# Fitting an antibody to an arginine-rich helical surface

How do you grip a surface that is both charged and greasy? Our target, a helix-turn-helix transcriptional regulator from Alphaproteobacteria, sets long, water-loving arginines beside leucines and isoleucines. Any partner has to displace water from both kinds of surface and offer something in return.

The target sequence is: MAKREIPSTKRILARNLRQLRLARGFSQDDLAAEAGLRQALISAIEVGTANPTLDSLDRVASALKIDLSILLDRAAR

Our starting binder is an antibody Fv: VH: QVQLQESGPGLVKPSQTLSLTCSFSGFSLDNIMVILGWIRQPSGKGLEWLAHINYEDRKFYNPSLKSRLTISKDTSKNQVSLKITSVTAADTAVYFCAHMEFPLAESTYWGQGTLVTVSS VL: DIQMTQSTSSLSASVGDRVTITCRASQSIADDLNWYQQKPGKAVKLLIYYADNLASGVPSRFSGSGSGTDYTLTISSLQQEDFATYFCQQTYTSTLTFGQGTKLEIK

In silico complex, binder last:
């Protein structure tokens, strides 16, 4: 762990959301529309600055058709 | 096991259309976590991403080449294809098919590549 | 479009050396960066994803670091099998741009 800290939950969420959104071919606007959220919130999550609600994360997971647990998965498989 | 095999013409004349096929096994393109794409490498040069396609048939192209590229898939044959129109000597390269899994990109696999030469 | 620059095209080193390879993005890519290894006659191999995560089966002497626009691949103690060409790739946008590559050669 000398040069790598344990990532914060926000950093993990940002990484996973961006990659899962790209895997679906969604722009941030597309995902926001599908989730019923503002694009600015999606952007803030992907930058790592947002503290989103559980309701917001449920909406994102539903829009991506995944379990919420995948957005928070810390381990490389 | 994920397996990818490129198939191409070997030699193509200038101004013609280059057609490439990637045959795959060991995974499905109806998996939302998976994309297949095409990358090329001219001799002694770097890698250039060309295009990729996802399970919903959404297609992404390198903007500098977009007008000449067409990517498609045939799920019944487990194949993904790329066409490049109006080829020149600059299109001479090894062409790779690649598989990427998201979100963590851990399971990216590449074929061995197929050489295509555009004869002048 | 995001351009990825590996300023060193070729690097000479000896077995046992610590080697660093750098990659610069034309804009911030928020750690969405992969490193690959390419050997002649071999399939391209993923080494590092999301800037600093070691891919499965990759030896621990490989590590990634950096943030924003500047990223580094490090090999802590170079082995004979590590002589290859190394590429970075941004995955921040759907265009998936690669760096030009850095060839690591035996000194």
């Amino acid at each position: 762990m000398a040069k790598r800290e344990i990532p914060s939950t926000k950093r993990i969420l940002a990484r996973n959301l961006r990659q899962l959104r790209l895997a679906r071919g969604f722009s941030q606007d597309d995902l926001a529309a599908e989730a019923g959220l503002r694009q600015a919130l999606i952007s803030a999550i992907e930058v790592g600055t947002a503290n989103p609600t559980l309701d917001s994360l449920d909406r994102v997971a539903s829009a991506l058709k995944i379990d919420l647990s995948i957005l928070l998965d810390r381990a490389a498989r | 096991q994920v397996q990818l095999q490129e198939s191409g013409p070997g030699l193509v004349k200038p101004s013609q259309t280059l057609s490439l096929t990637c045959s795959f096994s060991g995974f499905s393109l109806d998996n939302i976590m998976v994309i297949l794409g095409w990358i090329r490498q001219p001799s002694g040069k770097g890698l250039e991403w060309l295009a990729h396609i996802n399970y919903e048939d959404r297609k992404f192209y390198n903007p500098s080449l977009k007008s000449r590229l067409t990517i498609s898939k045939d799920t019944s044959k487990n194949q993904v294809s790329l066409k490049i129109t109006s080829v020149t000597a600059a299109d001479t390269a090894v062409y790779f098919c690649a598989h990427m899994e998201f979100p963590l990109a851990e399971s990216t696999y590449w074929g061995q590549g197929t050489l295509v030469t555009v004869s002048s | 479009d995001i351009q990825m620059t590996q300023s060193t095209s070729s690097l000479s080193a000896s077995v046992g050396d610590r080697v660093t390879i750098t990659c610069r993005a034309s804009q911030s890519i928020a750690d969405d960066l992969n490193w690959y290894q390419q050997k002649p006659g071999k399939a391209v191999k993923l080494l590092i994803y999301y800037a600093d995560n070691l891919a499965s089966g990759v030896p621990s002497r490989f590590s990634g670091s950096g943030s924003g626009t500047d990223y580094t691949l490090t090999i802590s103690s170079l082995q004979q099998e590590d002589f290859a060409t190394y590429f970075c790739q941004q995955t921040y946008t759907s265009t998936l741009t690669f760096g030009q590559g850095t060839k690591l050669e035996i000194k």

Every structure and every binding outcome here comes from computation, with nothing measured. Binder residues carry HC or LC, for heavy or light chain, and are numbered sequentially along each chain. Each round compares a change with the best design so far, the current lead.

## Round 1: HC p.Asn54Phe

Should the binder carry HC p.Asn54Phe, its predicted affinity falls. The asparagine, in CDR-H2, just grazes target Ala23, Arg24 and Gly25. With phenylalanine, the complex cannot be modelled reliably, so we can only suspect that the ring is too bulky. We keep the starting design.

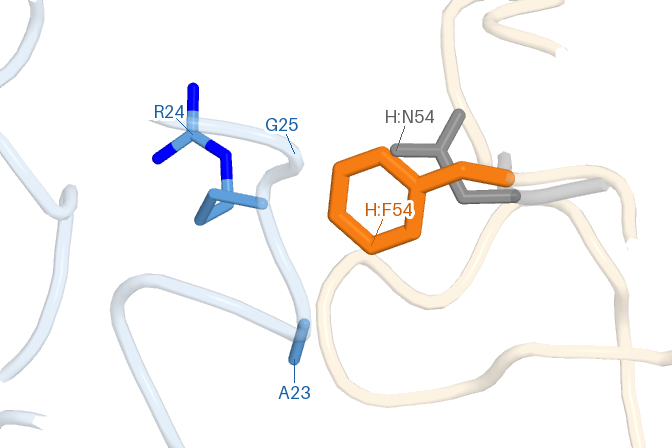
HC p.Asn54Phe is overlaid on the earlier design's pose, with the old side chain gray, the new one orange, and target Ala23, Arg24 and Gly25 blue. The close-ups each come from a single predicted structure, whose polar contacts are dashed; the text goes by what most predictions agree on, which may be fewer bonds.

## Round 2: LC p.Asp32Tyr

According to the structural model, LC p.Asp32Tyr decreases binding. This CDR-L1 aspartate lies against target Arg18 and forms a salt bridge with it. The variant's placement is uncertain, but a large neutral ring cannot supply that charge pairing, which may explain the loss. The aspartate stays.

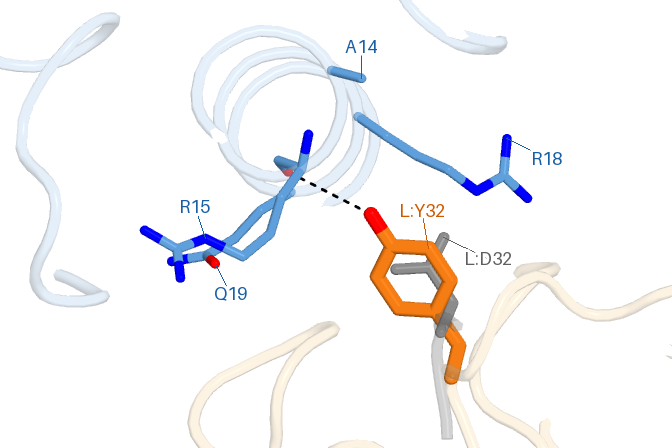
LC p.Asp32Tyr appears with target Ala14, Arg15, Arg18 and Gln19.

## Round 3: LC p.Tyr50Asp

For LC p.Tyr50Asp, the computed binding outlook is negative. The tyrosine, in CDR-L2, rests against target Arg15. You might expect an acid to suit an arginine, yet no dependable binding geometry emerges. Perhaps the ring's broad surface matters more here than charge. We retain it.

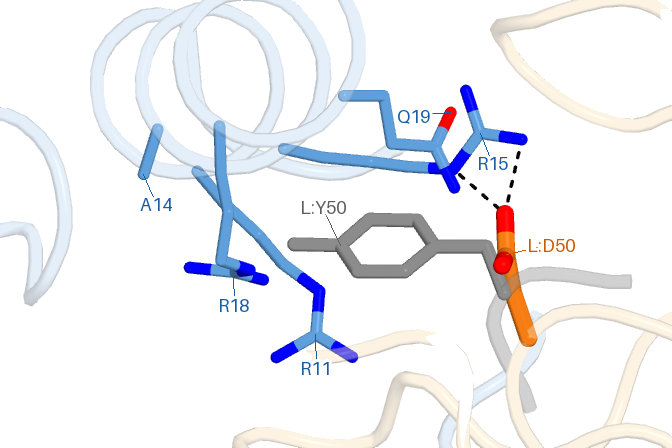
LC p.Tyr50Asp is shown with target Arg11, Arg15, Arg18 and Gln19.

## Round 4: LC p.Asp31Gln

The predicted effect of LC p.Asp31Gln, judged against the current lead, is a reduction in binding. This CDR-L1 aspartate makes a salt bridge to target Arg11, which neutral glutamine cannot do. But without a trustworthy structure of the variant, we cannot say that the missing charge is the cause. We set the change aside.

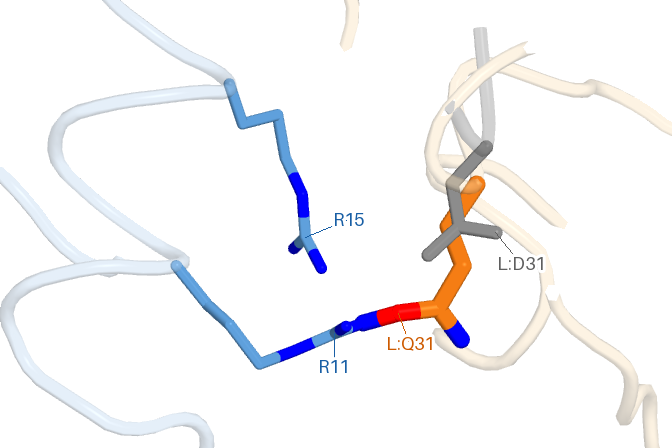
LC p.Asp31Gln is drawn beside target Arg11 and Arg15.

## Round 5: LC p.Asp31Glu

With LC p.Asp31Glu, predicted binding is on par with the current lead. Glutamate preserves the salt bridge to target Arg11, so the extra length seems tolerated. Elsewhere, HC Ile32 and HC Glu56 reach target Lys65, and LC Asp32 hydrogen-bonds to target Gln19, with no net benefit. The lead is unchanged.

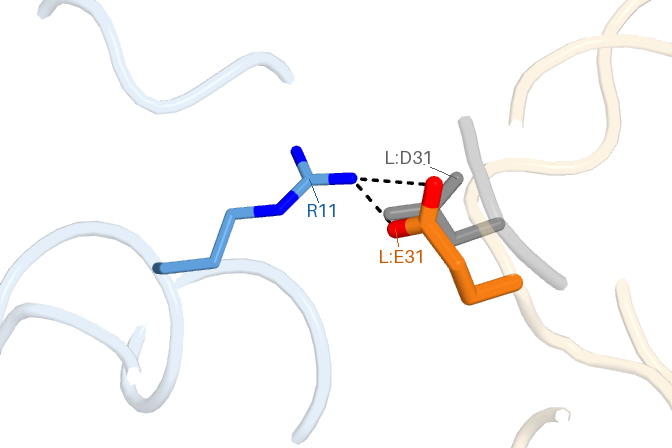
LC p.Asp31Glu is seen with target Arg11.

## Round 6: HC p.Arg58His

The binder bearing HC p.Arg58His is predicted to underperform the current lead. From CDR-H2, the arginine touches target Gly25 and hydrogen-bonds to its backbone. Histidine may be too short to do the same, though the variant's geometry is too doubtful to tell. We keep arginine.

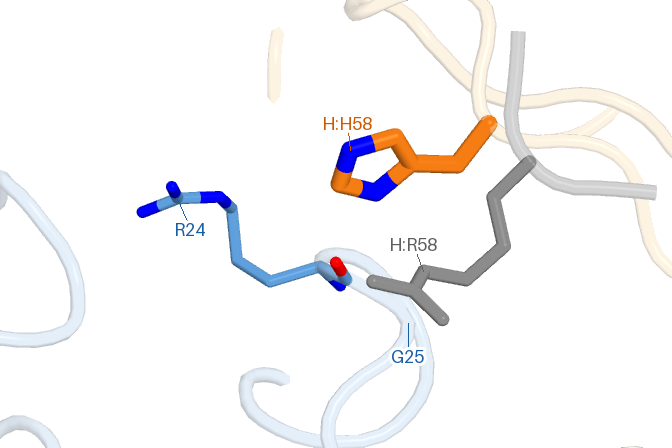
HC p.Arg58His appears with target Arg24 and Gly25.

## Round 7: LC p.Thr95Arg

Give the binder LC p.Thr95Arg, and its affinity is expected to fall. This CDR-L3 threonine has no consistent contact with the target, and the variant finds no convincing fit, so contacts do not explain the result. Extra positive charge could be unwelcome near so many target arginines. Threonine remains.

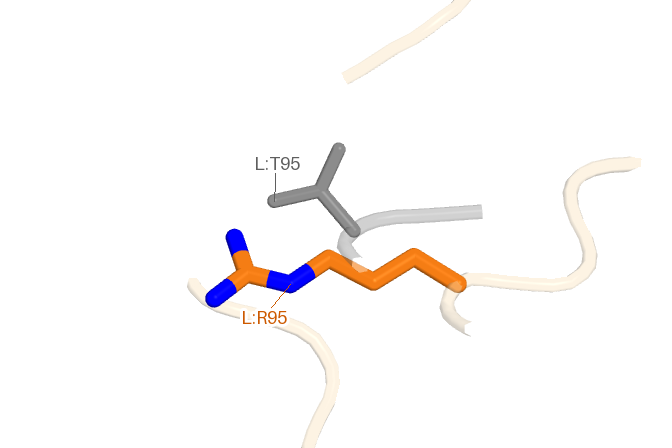
LC p.Thr95Arg is shown with no target residue near enough to draw.

## Round 8: HC p.Ile32Pro

According to the model, HC p.Ile32Pro greatly increases binding. In CDR-H1, isoleucine leans on target Arg24, whereas proline meets target Lys65. Its neighbours gain too: HC Met33 reaches target Ile66, HC Ile35 touches target Ala23, and HC Asn54 hydrogen-bonds to the backbone of target Arg24. Meanwhile, LC Asp52 loses its salt bridge to target Arg11.

Why such a broad effect? Proline restricts the backbone, so it plausibly holds the loop in a shape that seats the heavy chain better. This variant becomes the current lead.

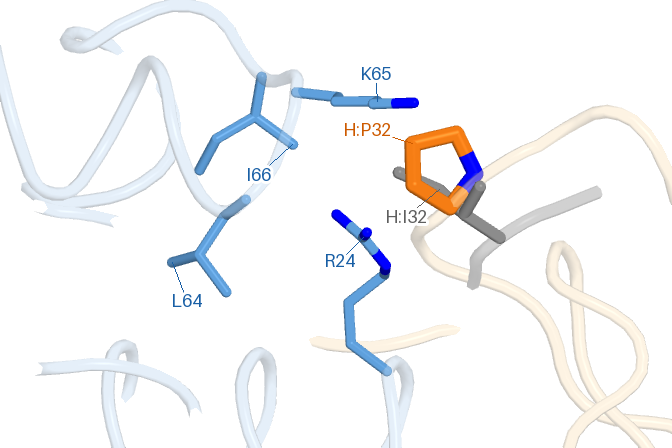
HC p.Ile32Pro is drawn with target Arg24, Leu64, Lys65 and Ile66.

## Round 9: HC p.Met33Lys

The modelled binding outlook for HC p.Met33Lys is strongly negative. This CDR-H1 methionine nestles against target Leu20, Ile66 and Ile70, and the lysine variant gives no reliable complex. Lysine is similarly long and flexible, but burying its charge among hydrocarbons would probably be costly. Methionine stays.

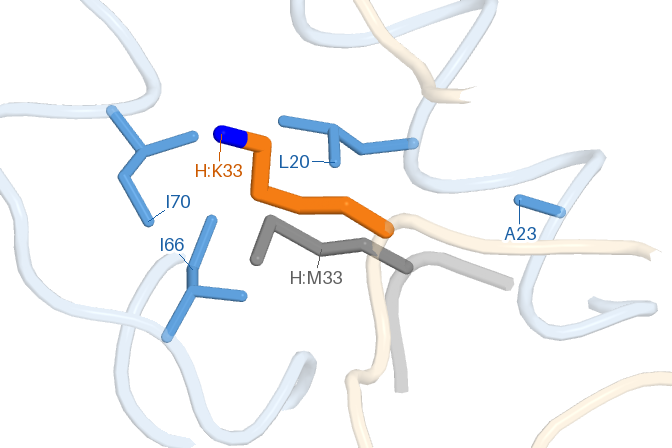
HC p.Met33Lys appears with target Leu20, Ala23, Ile66 and Ile70.

## Round 10: LC p.Tyr49Ala

Judged against the current lead, the computed effect of LC p.Tyr49Ala is neutral. This framework tyrosine hydrogen-bonds to the backbone of target Ala75, while alanine makes no lasting contact. LC Asp52 gains a salt bridge to target Arg4, so the lost bond may be either minor or compensated. We do not adopt the change.

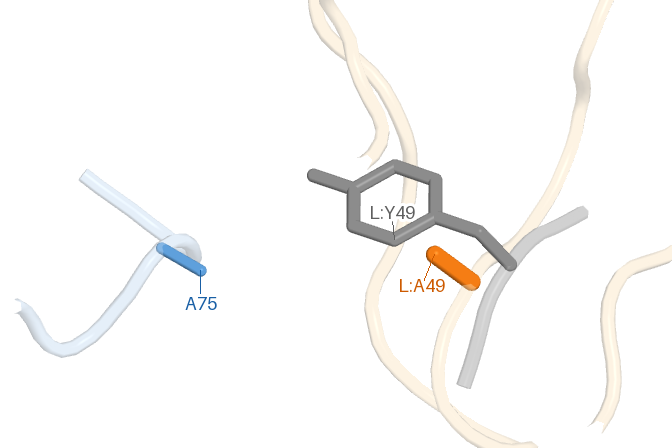
LC p.Tyr49Ala is seen beside target Ala75.

## Round 11: LC p.Thr91Ile

With LC p.Thr91Ile, the binder is predicted to hold more tightly than the current lead. Both residues at this CDR-L3 position hydrogen-bond to target Gln19 through their backbone. The differences lie nearby: LC Tyr50 gains a hydrogen bond to target Gln19, while those from the LC Ala30 backbone to target Arg18 and from LC Tyr49 to target Ala75 disappear. The benefit may therefore be indirect, through repositioned neighbours. We carry isoleucine forward.

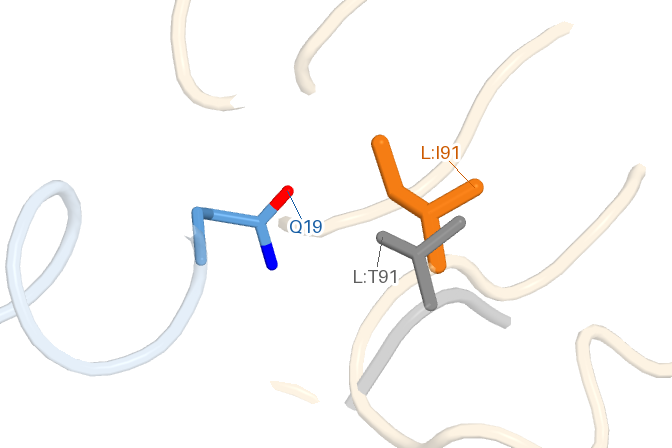
LC p.Thr91Ile is shown with target Gln19.

## Round 12: HC p.Leu104Tyr

The binder bearing HC p.Leu104Tyr outperforms the current lead in the prediction. In CDR-H3, leucine contacts target Ala75. Tyrosine keeps that contact, extends against target Asp73 and hydrogen-bonds to it. A ring with a polar tip seems well matched to a loop offering both a methyl group and an acid. This change joins the lead.

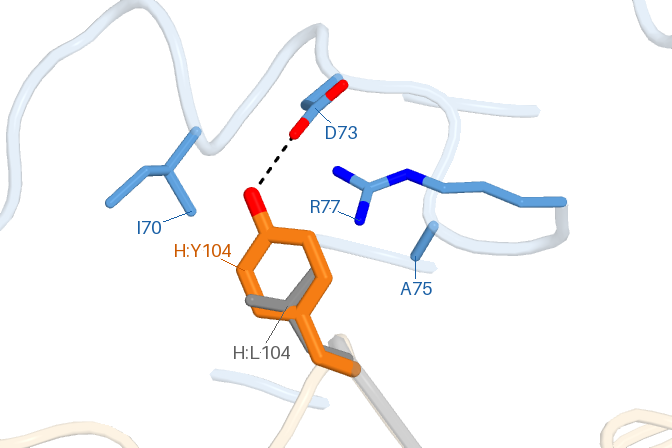
HC p.Leu104Tyr is drawn with target Ile70, Asp73, Ala75 and Arg77.

## Round 13: LC p.Asp31Gly

Should the binder carry LC p.Asp31Gly, its predicted affinity holds steady. By now, the aspartate forms salt bridges with target Arg4 and Arg11, while glycine merely brushes target Arg15. Exposed ion pairs often yield little, since water competes for them. Lost charge alone thus seems a poor explanation for the glutamine result, although that comes from an earlier lead. We keep aspartate.

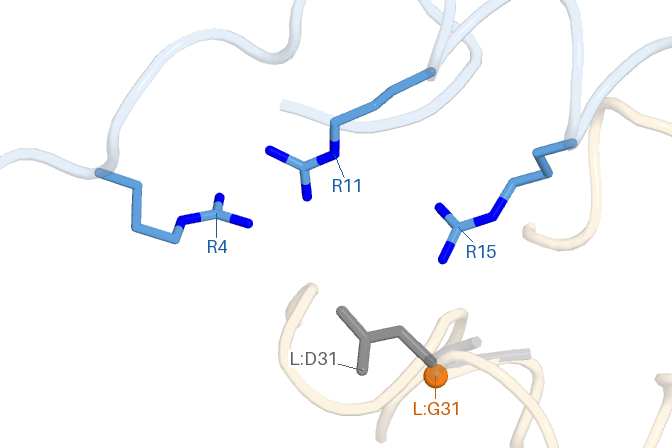
LC p.Asp31Gly appears with target Arg4, Arg11 and Arg15.

## Round 14: HC p.Phe102Asp

In the structural model, HC p.Phe102Asp sharply decreases binding. This CDR-H3 phenylalanine covers target Gln19, Leu22 and Ala23 along a helix. The variant cannot be placed with confidence, but a short acid is presumably a poor substitute against that largely nonpolar surface. The ring stays.

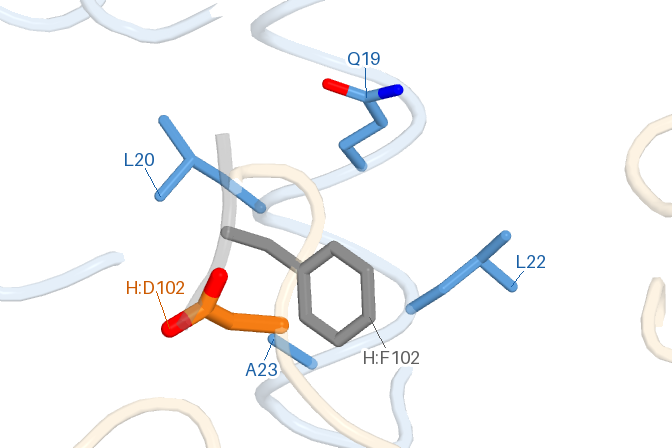
HC p.Phe102Asp is shown with target Gln19, Leu20, Leu22 and Ala23.

## Round 15: LC p.Tyr50Arg

For LC p.Tyr50Arg, the predicted binding outlook is much worse. The tyrosine now lies against target Arg15 and Gln19, hydrogen-bonding to the latter. Arginine still touches target Arg15 and finds a hydrogen bond to the backbone of target Arg74, but it brings like charges together. CDR-H3 contacts also shift toward target Gln19, with HC Pro103 leaving target Ala75 and HC Tyr104 leaving target Asp73.

Repulsion probably contributes. Since aspartate also fares poorly here, though, the broader inference is that this position prefers a neutral ring. We retain tyrosine.

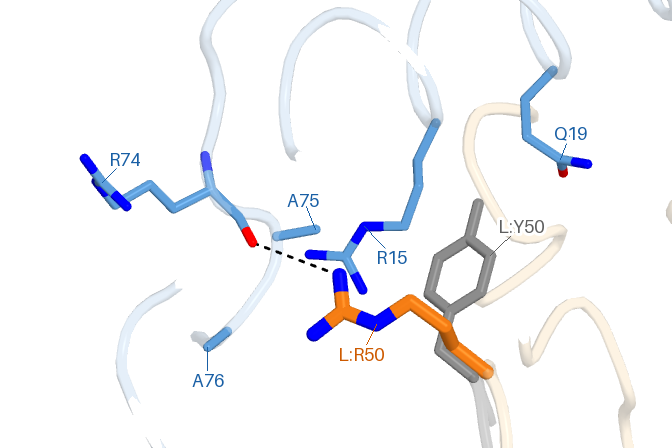
LC p.Tyr50Arg is seen with target Arg15, Gln19, Arg74, Ala75 and Ala76.

## Round 16: LC p.Tyr92Phe

The expected effect of LC p.Tyr92Phe on binding is neutral relative to the current lead. Either ring at this CDR-L3 position rests against target Arg18, suggesting that the hydroxyl adds little. The lead keeps its tyrosine.

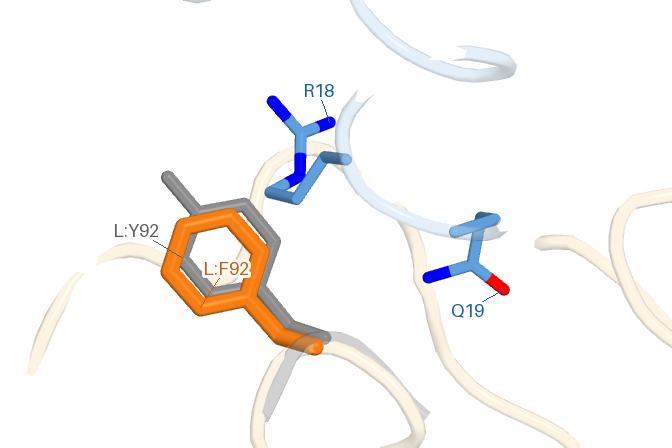
LC p.Tyr92Phe appears beside target Arg18 and Gln19.

## Round 17: LC p.Asp32Trp

With LC p.Asp32Trp, modelled binding is far looser than in the current lead. The aspartate now forms salt bridges with target Arg15 and Arg18 and a hydrogen bond with target Gln19. Tryptophan simply lies against target Arg15 and Gln19, and LC Tyr50 loses its own hydrogen bond to that glutamine. New heavy-chain contacts with target Arg24, Gly25 and Ala76 apparently cannot compensate. Together with the tyrosine result, this argues for a compact acid, which we keep.

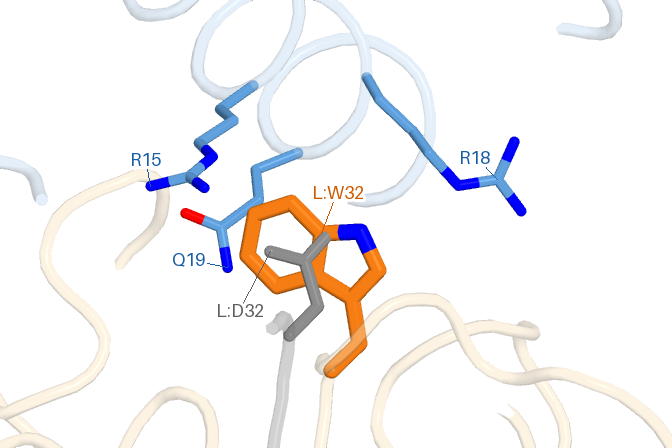
LC p.Asp32Trp is drawn with target Arg15, Arg18 and Gln19.

## What this target asks of a binder

Our best design combines HC p.Ile32Pro/p.Leu104Tyr with LC p.Thr91Ile, and is predicted to bind far better than the start, with a confidently modelled interface.

Its sequence is: VH: QVQLQESGPGLVKPSQTLSLTCSFSGFSLDNPMVILGWIRQPSGKGLEWLAHINYEDRKFYNPSLKSRLTISKDTSKNQVSLKITSVTAADTAVYFCAHMEFPYAESTYWGQGTLVTVSS VL: DIQMTQSTSSLSASVGDRVTITCRASQSIADDLNWYQQKPGKAVKLLIYYADNLASGVPSRFSGSGSGTDYTLTISSLQQEDFATYFCQQIYTSTLTFGQGTKLEIK

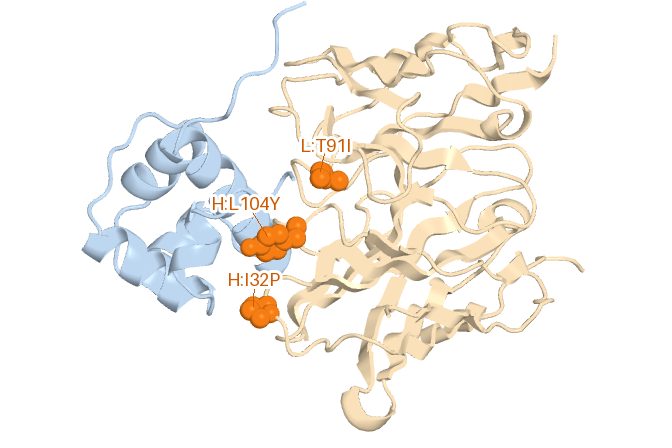
The final complex shows the target in pale blue and the binder in pale orange, with side chains that differ from the start as orange spheres.

The predictions favor a nonpolar centre: HC Met33 against target Leu20, Ile66 and Ile70, and HC Phe102 against target Gln19, Leu22 and Ala23. Around it, they favor a rigid HC Pro32, a small polar HC Asn54 and a long HC Arg58 for bonding to the target backbone, and HC Tyr104 for reaching target Asp73.

On the light chain, they favor the acid of LC Asp32 between target Arg15 and Arg18, the neutral ring of LC Tyr50, and LC Ile91, all converging on target Gln19. There is more latitude at LC Tyr49, which accepts alanine, at LC Tyr92, which accepts phenylalanine, and at LC Asp31, which accepts glutamate or glycine, though not glutamine.

They discourage charge in the nonpolar centre, bulky rings in place of LC Asp32 or HC Asn54, and arginine in place of LC Tyr50 or LC Thr95. Even on this arginine-rich target, they favor an acid only in particular places, and not at the expense of a well-seated ring.